The target is an RNA methyltransferase from an Acidimicrobiia bacterium.

Target sequence: MAYDETIAEAIRQLLGQRKDVAEKRLVGGGLGFMVGGNLCCGISSRGLTVRVGAEGKQAAVAMEHVGPLAFGGKETAAFVVVAPEALEDPDILAAWVGRGLKFVETL

Starting minibinder sequence: VRRAKRKAIRLAKKLAQEYPEAGPKEFINRMAKVLKKGGIKSKKVRNAIKKAIKYLREMVDEADKPEELSPFFLQADFESALEKALNQ

Modelled complex:
């Protein structure tokens, strides 16, 4: 299982002006981006996983190309997934990385 | 309540950094133990922790690919589950 290195590099560029970013390999085969010690987003074969919080999740899952991050029948409280095909649009990628940043900056 | 919540989150974050590749059941068990021993004095927060831990255990038990539940995801979702439980 691999994640798209082109998308990972695009996320690096979007976060490149920050000094508080760390990358963490995720068990199960993905790359997580920590901002200020908080998981902000990650890229995997599922697409872009974005931390939006419980309130942000309610709004986000109504949008095209976005669904809850779920394991079996159980949804995570705070994460959504942006479908990989939508990430071909760099504006969509930037918007969703930005939403993850906006959320983690409230922490 | 606010101080106790922050302490619980800090302990969970520290644990994720110490065991970033732990399996999900192992990580949740370690987190439950650390939080029980962590000197969290608010009864409201202790009860909310129990609810949040139960939620995470159910997620892992129902998961079709539990190996994808990294400690970083579990820690982050613990924060949100704890906040939700405190608002009930």
């Amino acid at each position: 299982m691999a994640y798209d290195e082109t998308i990972a590099e695009a996320i690096r560029q979007l976060l490149g002006q920050r000094k508080d970013v760390a990358e963490k390999r995720l068990v199960g085969g993905g790359l997580g981006f920590m901002v200020g010690g908080n998981l902000c987003c990650g890229i995997s074969s599922r697409g872009l996983t974005v931390r939006v919080g419980a309130e942000g999740k309610q709004a986000a899952v109504a949008m095209e190309h976005v669904g809850p991050l779920a394991f079996g029948g159980k949804e995570t409280a705070a994460f959504v997934v942006v479908a990989p095909e939508a990430l071909e649009d760099p504006d969509i990628l930037a918007a969703w990385v930005g939403r993850g940043l906006k959320f983690v900056e409230t922490l | 309540v606010r101080r106790a919540k922050r302490k619980a989150i800090r302990l969970a974050k520290k644990l994720a950094q110490e065991y970033p590749e732990a399996g999900p059941k192992e990580f949740i068990n370690r987190m439950a133990k650390v939080l029980k021993k962590g000197g969290i004095k608010s009864k409201k927060v202790r009860n909310a922790i129990k609810k949040a831990i139960k939620y995470l255990r159910e997620m892992v038990d129902e998961a079709d690919k539990p190996e994808e539940l990294s400690p970083f995801f579990l820690q982050a979702d613990f924060e949100s589950a704890l906040e939700k439980a405190l608002n009930q």

Every structure and every change in binding described here is a computed prediction, and none has been measured.

## Variant 1: Glu58Met

Glu58Met, in helix 3 of the binder, is predicted to be neutral. The glutamate forms a salt bridge with target Lys74, while methionine simply rests against that lysine. The charge pair may be worth little, or the new packing may make up for it. The starting sequence remains the working design.

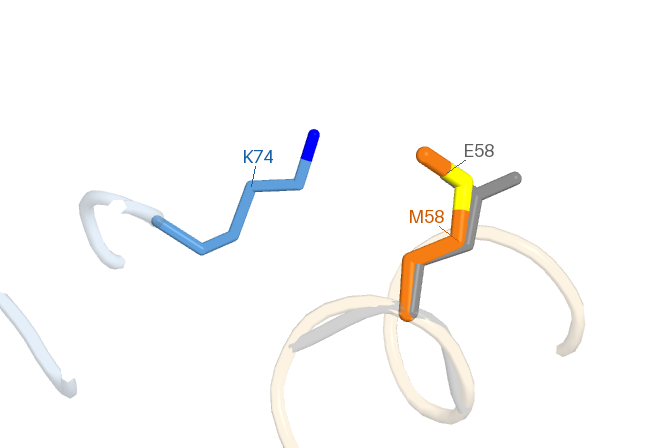
Glu58Met beside target Lys74, with the old side chain in gray, the new one in orange and the target in blue. Dashes in these pictures mark polar contacts in a single prediction; the discussion ignores those that don't recur across predictions.

## Variant 2: Ser80Asp

In helix 4, Ser80Asp is computed to be strongly favorable. Serine only grazes target Ala77 and Ala78, whereas aspartate sits against Ala78 and forms a salt bridge with target Arg51. That arginine already pairs with binder Glu79, so a second carboxylate beside it is the likely source of the gain, although contacts also shift around helix 3. This variant becomes the working design.

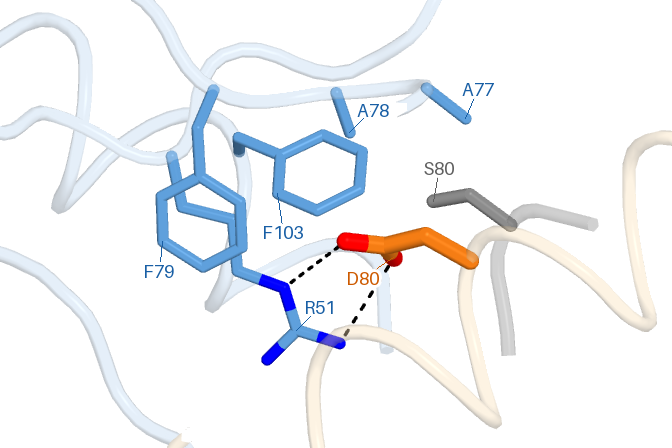
Ser80Asp with target Arg51, Ala77, Ala78, Phe79 and Phe103.

## Variant 3: Glu62Gln

The helix 3 substitution Glu62Gln leaves predicted binding about the same. Glutamate lies against Gly72 and Lys74 in a target loop, and the similarly sized but uncharged glutamine keeps only the Gly72 contact. A negative charge here seems to add little, even near a lysine. The working design keeps Glu62.

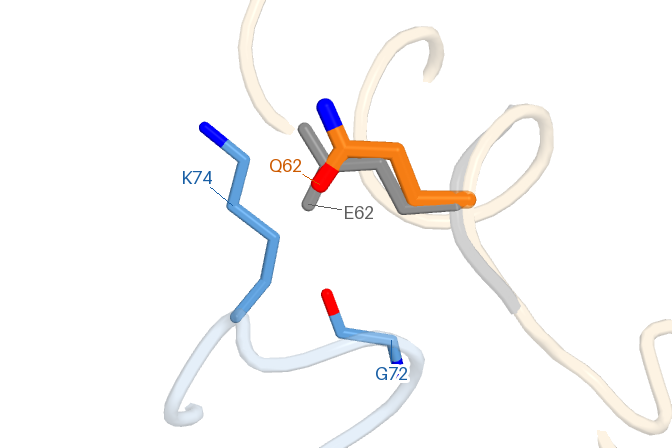
Glu62Gln next to target Gly72 and Lys74.

## Variant 4: Glu79Asp

Glu79Asp, in helix 4, is predicted to be strongly deleterious. Aspartate carries the same charge but is one methylene shorter, and the salt bridge to target Arg51 dwindles to a marginal contact. This suggests that the position needs reach as well as charge, so even a conservative swap can be costly. Glu79 stays.

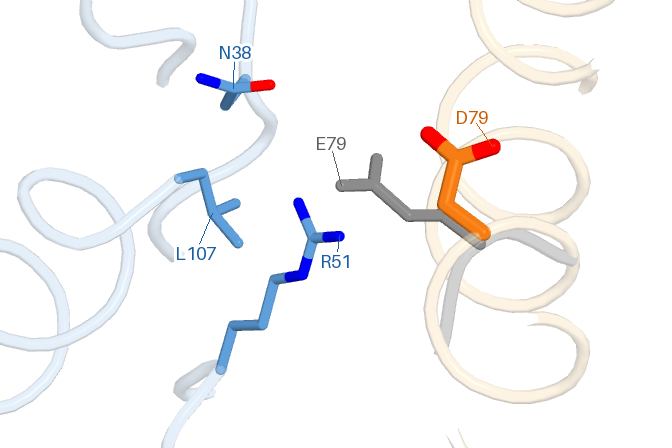
Glu79Asp with target Asn38, Arg51 and Leu107.

## Variant 5: Leu69Ala

Trimming a side chain in the binder loop before helix 4, Leu69Ala, is computed to be highly unfavorable. Leucine leans on the ring of target Phe71, which alanine hardly reaches. Binder Glu68 also loses touch with that ring, and binder Phe73 with target Leu39. The leucine probably both covers a hydrophobic surface and helps seat its neighbors, and it is retained.

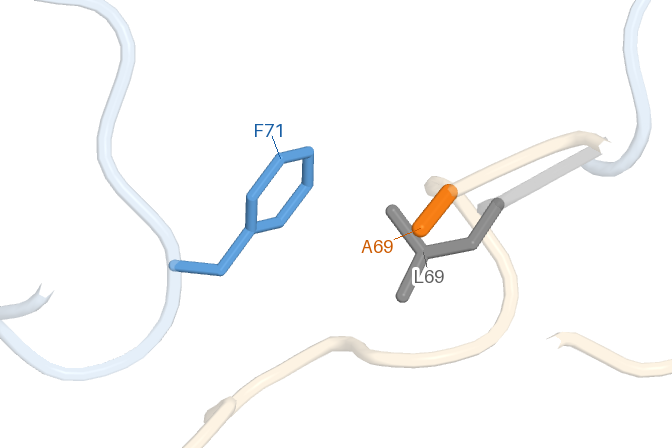
Binder Leu69Ala beside target Phe71.

## Variant 6: Phe73Ala

For Phe73Ala, in helix 4, the prediction is strongly deleterious. The binder's phenylalanine sits among target Leu39, Leu69, Phe71, Thr76 and Phe79, a largely hydrophobic patch. Alanine makes only glancing contact with Leu39 and Phe79, presumably leaving much of that space unfilled. The substitution is not carried forward.

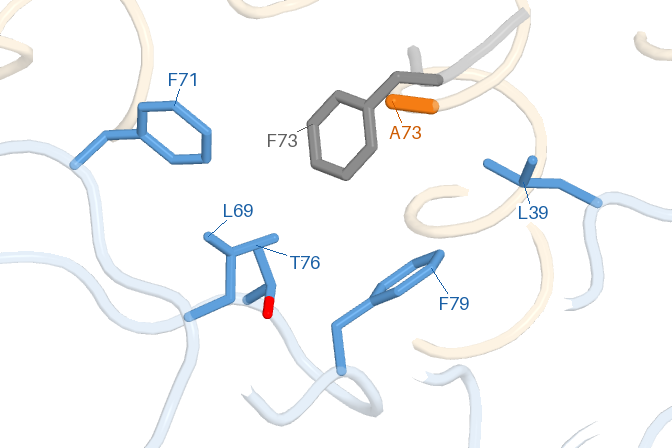
Phe73Ala among target Leu39, Leu69, Phe71, Thr76 and Phe79.

## Variant 7: Phe73Tyr

Adding a hydroxyl to the same ring, Phe73Tyr, is also computed to be very unfavorable. Tyrosine keeps most of the hydrophobic contacts, trades target Thr76 for Leu26 and hydrogen bonds to target Thr49, so its own contacts do not explain the result. The larger, more polar side chain may fit the patch poorly; elsewhere, binder Glu58 loses its salt bridge to target Lys74. The working design is unchanged.

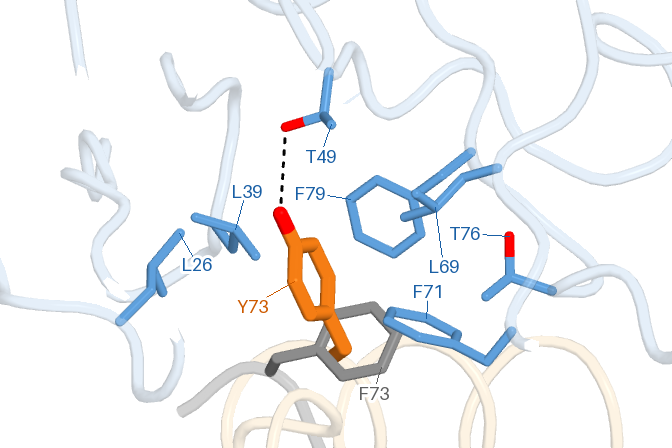
Phe73Tyr with target residues including Leu26, Leu39, Thr49, Phe71 and Phe79.

## Variant 8: Phe73Leu

Phe73Leu is predicted to be beneficial. Leucine gives up target Thr76 but still meets target Leu39, Leu69, Phe71 and Phe79. In helix 3, binder Met59 picks up the Thr76 contact, and binder Tyr55 and Glu62 gain hydrogen bonds to the target backbone at Ala77 and Gly73, respectively.

A plausible reading is that a medium-sized nonpolar side chain fills the space alanine leaves empty and fits more easily than either aromatic ring. Leu73 joins Asp80 in the working design.

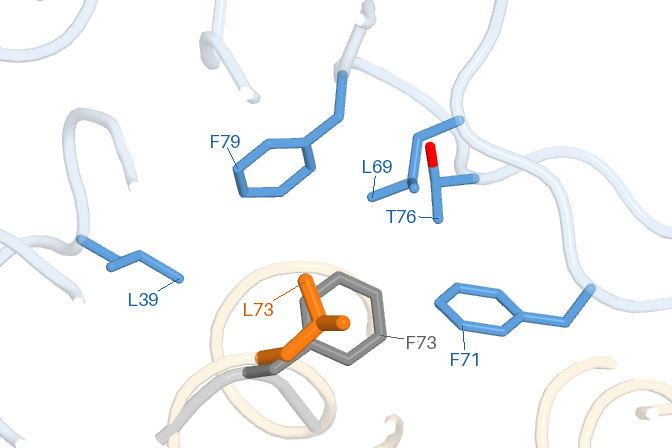
Phe73Leu surrounded by target Leu39, Leu69, Phe71, Thr76 and Phe79.

## Variant 9: Met59Leu

In helix 3, Met59Leu is computed to be unfavorable. Methionine spans target Phe71, Lys74 and Thr76, while the shorter, branched leucine misses Thr76. Binder Glu62 also loses its hydrogen bond to target Gly73, though binder Asp64 gains one to the backbone of target Gly72. Methionine's length and flexibility may suit this loop better, and it stays.

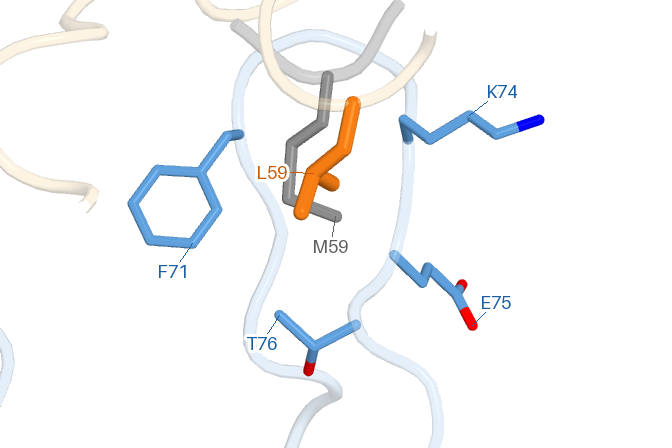
Met59Leu against target Phe71, Lys74, Glu75 and Thr76.

## Variant 10: Glu68Tyr

The binder loop substitution Glu68Tyr is predicted to be deleterious. Glutamate forms a salt bridge with target Arg46 and lies along target Phe71. Tyrosine does neither and rests on target Gly28 instead, which is probably a poor exchange for a charge pair. The working design retains Glu68.

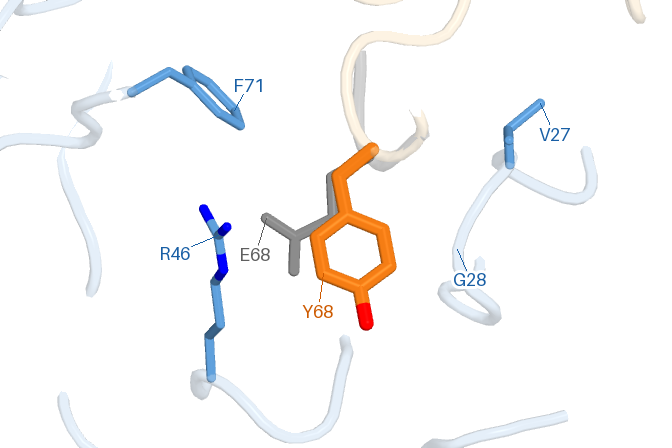
Glu68Tyr with target Val27, Gly28, Arg46 and Phe71.

## Variant 11: Phe72Ala

Phe72Ala, in helix 4, comes out neutral in the prediction. The ring contacts target Lys24, Leu26 and Met34, and alanine gives these up for a faint brush with target Leu39. The contacts alone do not explain why this costs so little, but they show that a large side chain at the interface need not be essential. Phe72 is kept.

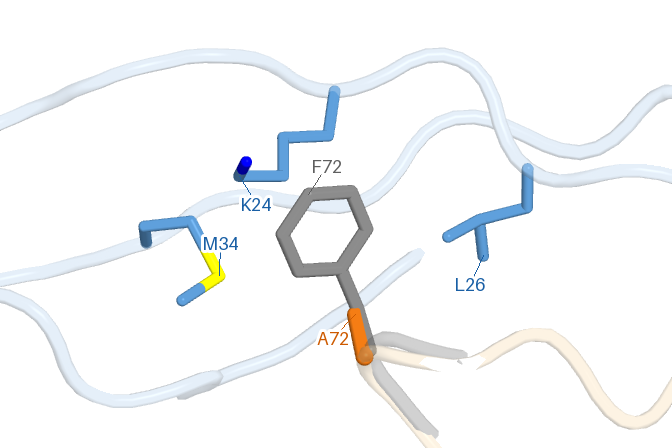
Phe72Ala near target Lys24, Leu26 and Met34.

## Variant 12: Phe72Gln

A polar replacement at the same position, Phe72Gln, is likewise predicted to be neutral. Of the ring's target partners, glutamine keeps only Leu26. Together with the alanine result, this suggests that binder position 72 is far less demanding than its neighbor at 73. The working design stays as it is.

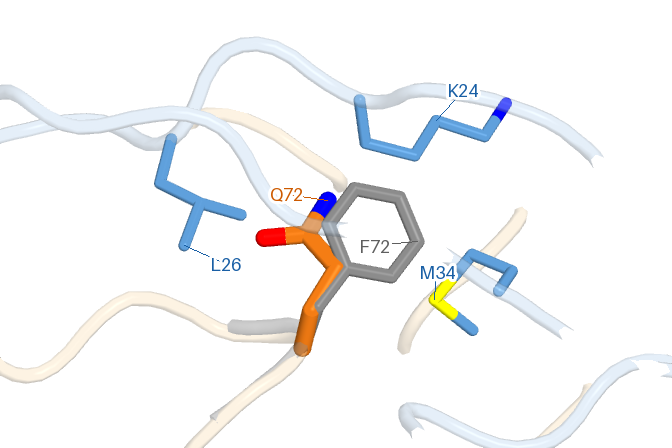
Phe72Gln alongside target Lys24, Leu26 and Met34.

## Variant 13: Asp77Ile

Computed binding is essentially unchanged by Asp77Ile in helix 4. Isoleucine preserves the contact with target Thr76, but its side chain cannot make aspartate's hydrogen bond to the backbone of target Ala77. Gains elsewhere, including a salt bridge from binder Glu62 to target Lys74, may offset the loss. The substitution is not adopted.

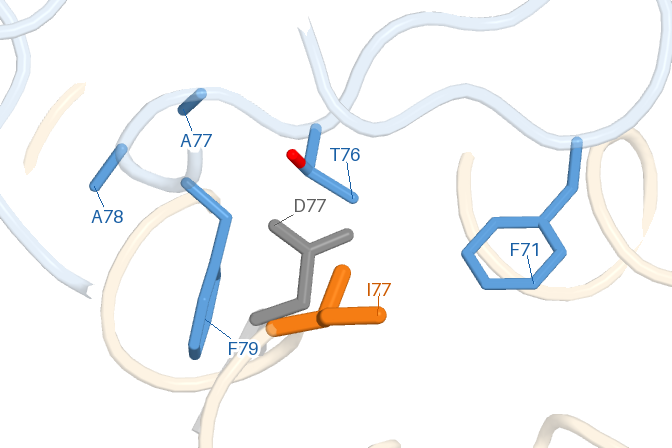
Asp77Ile with target Phe71, Thr76, Ala77, Ala78 and Phe79.

## Variant 14: Glu62Lys

Reversing a charge in helix 3 with Glu62Lys is predicted to be neutral. In the working design, glutamate hydrogen bonds to the backbone of target Gly73 and touches target Lys74, whereas the new lysine meets only target Gly72. As with glutamine, the charge at this position appears to matter little. Glu62 remains.

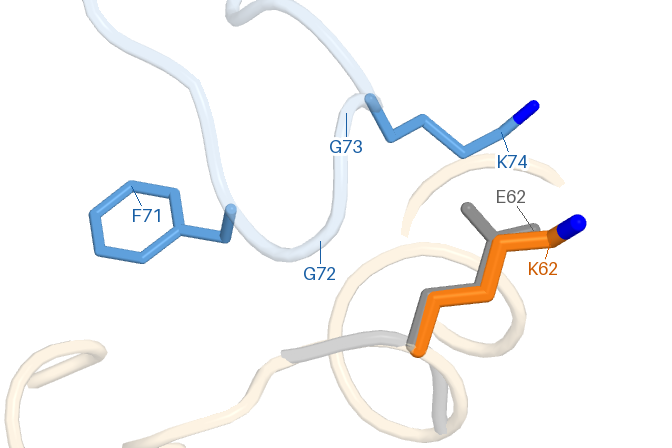
Glu62Lys beside target Phe71, Gly72, Gly73 and Lys74.

## Variant 15: Tyr55Leu

Tyr55Leu, also in helix 3, has no appreciable effect on predicted binding. Tyrosine hydrogen bonds to the target backbone at Glu75 and Ala77, while leucine has no lasting contact with the target. Those bonds may bring little net benefit, since water can satisfy the same groups. The working design keeps Tyr55.

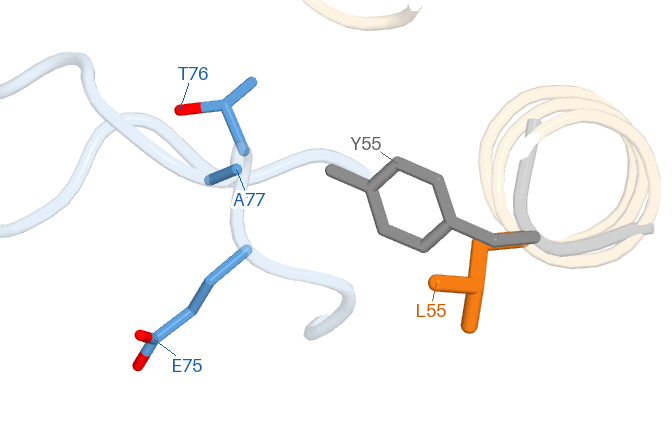
Tyr55Leu with target Glu75, Thr76 and Ala77.

## Variant 16: Glu79Arg

The helix 4 charge reversal Glu79Arg is computed to be strongly unfavorable. In place of the salt bridge, it puts a positive charge close to target Arg51. The lost pairing and likely repulsion seem to outweigh a new contact with target Leu107, and Glu79 is retained.

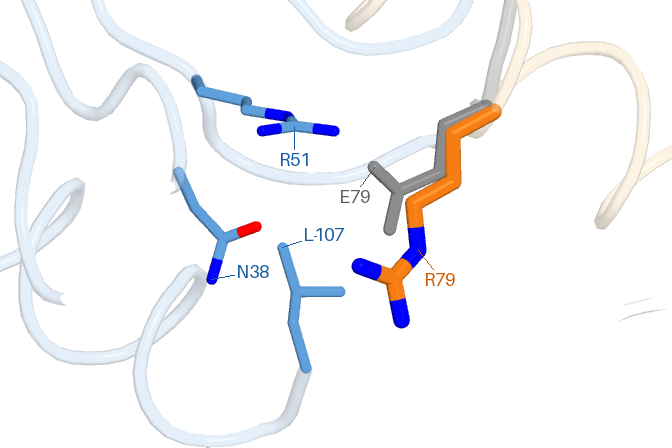
Glu79Arg near target Asn38, Arg51 and Leu107.

## The resulting design and what the target wants

The best design carries Ser80Asp and Phe73Leu. It is computed to be far more favorable than the starting sequence, and its interface is predicted with confidence.

Final sequence: VRRAKRKAIRLAKKLAQEYPEAGPKEFINRMAKVLKKGGIKSKKVRNAIKKAIKYLREMVDEADKPEELSPFLLQADFEDALEKALNQ

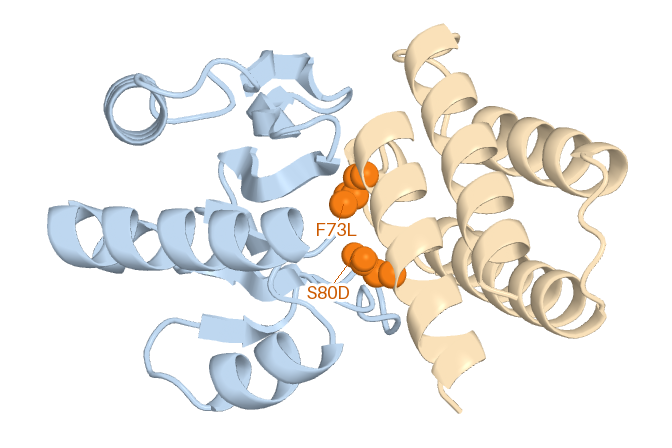
The whole final complex, with the target in pale blue, the binder in pale orange, and binder Leu73 and Asp80 as orange spheres.

The predictions favor a binder that meets target Arg51 with acidic side chains, a glutamate at position 79 and an aspartate at 80. They also favor a medium-sized hydrophobic residue at binder position 73, facing target Leu39, Leu69, Phe71 and Phe79, with leucine the best of those tried. Around target Phe71, they support keeping the nonpolar bulk of binder Leu69, the long, flexible Met59, and Glu68, which pairs with target Arg46.

The changes to avoid most, on these predictions, are shortening the acid or reversing its charge at binder position 79, cutting 69 or 73 back to alanine, and placing tyrosine at 73. Leucine at 59 and tyrosine at 68 carry smaller but clear penalties. Binder positions 55, 58, 62, 72 and 77 each tolerate the single substitutions tried, so they look like the places with the most freedom.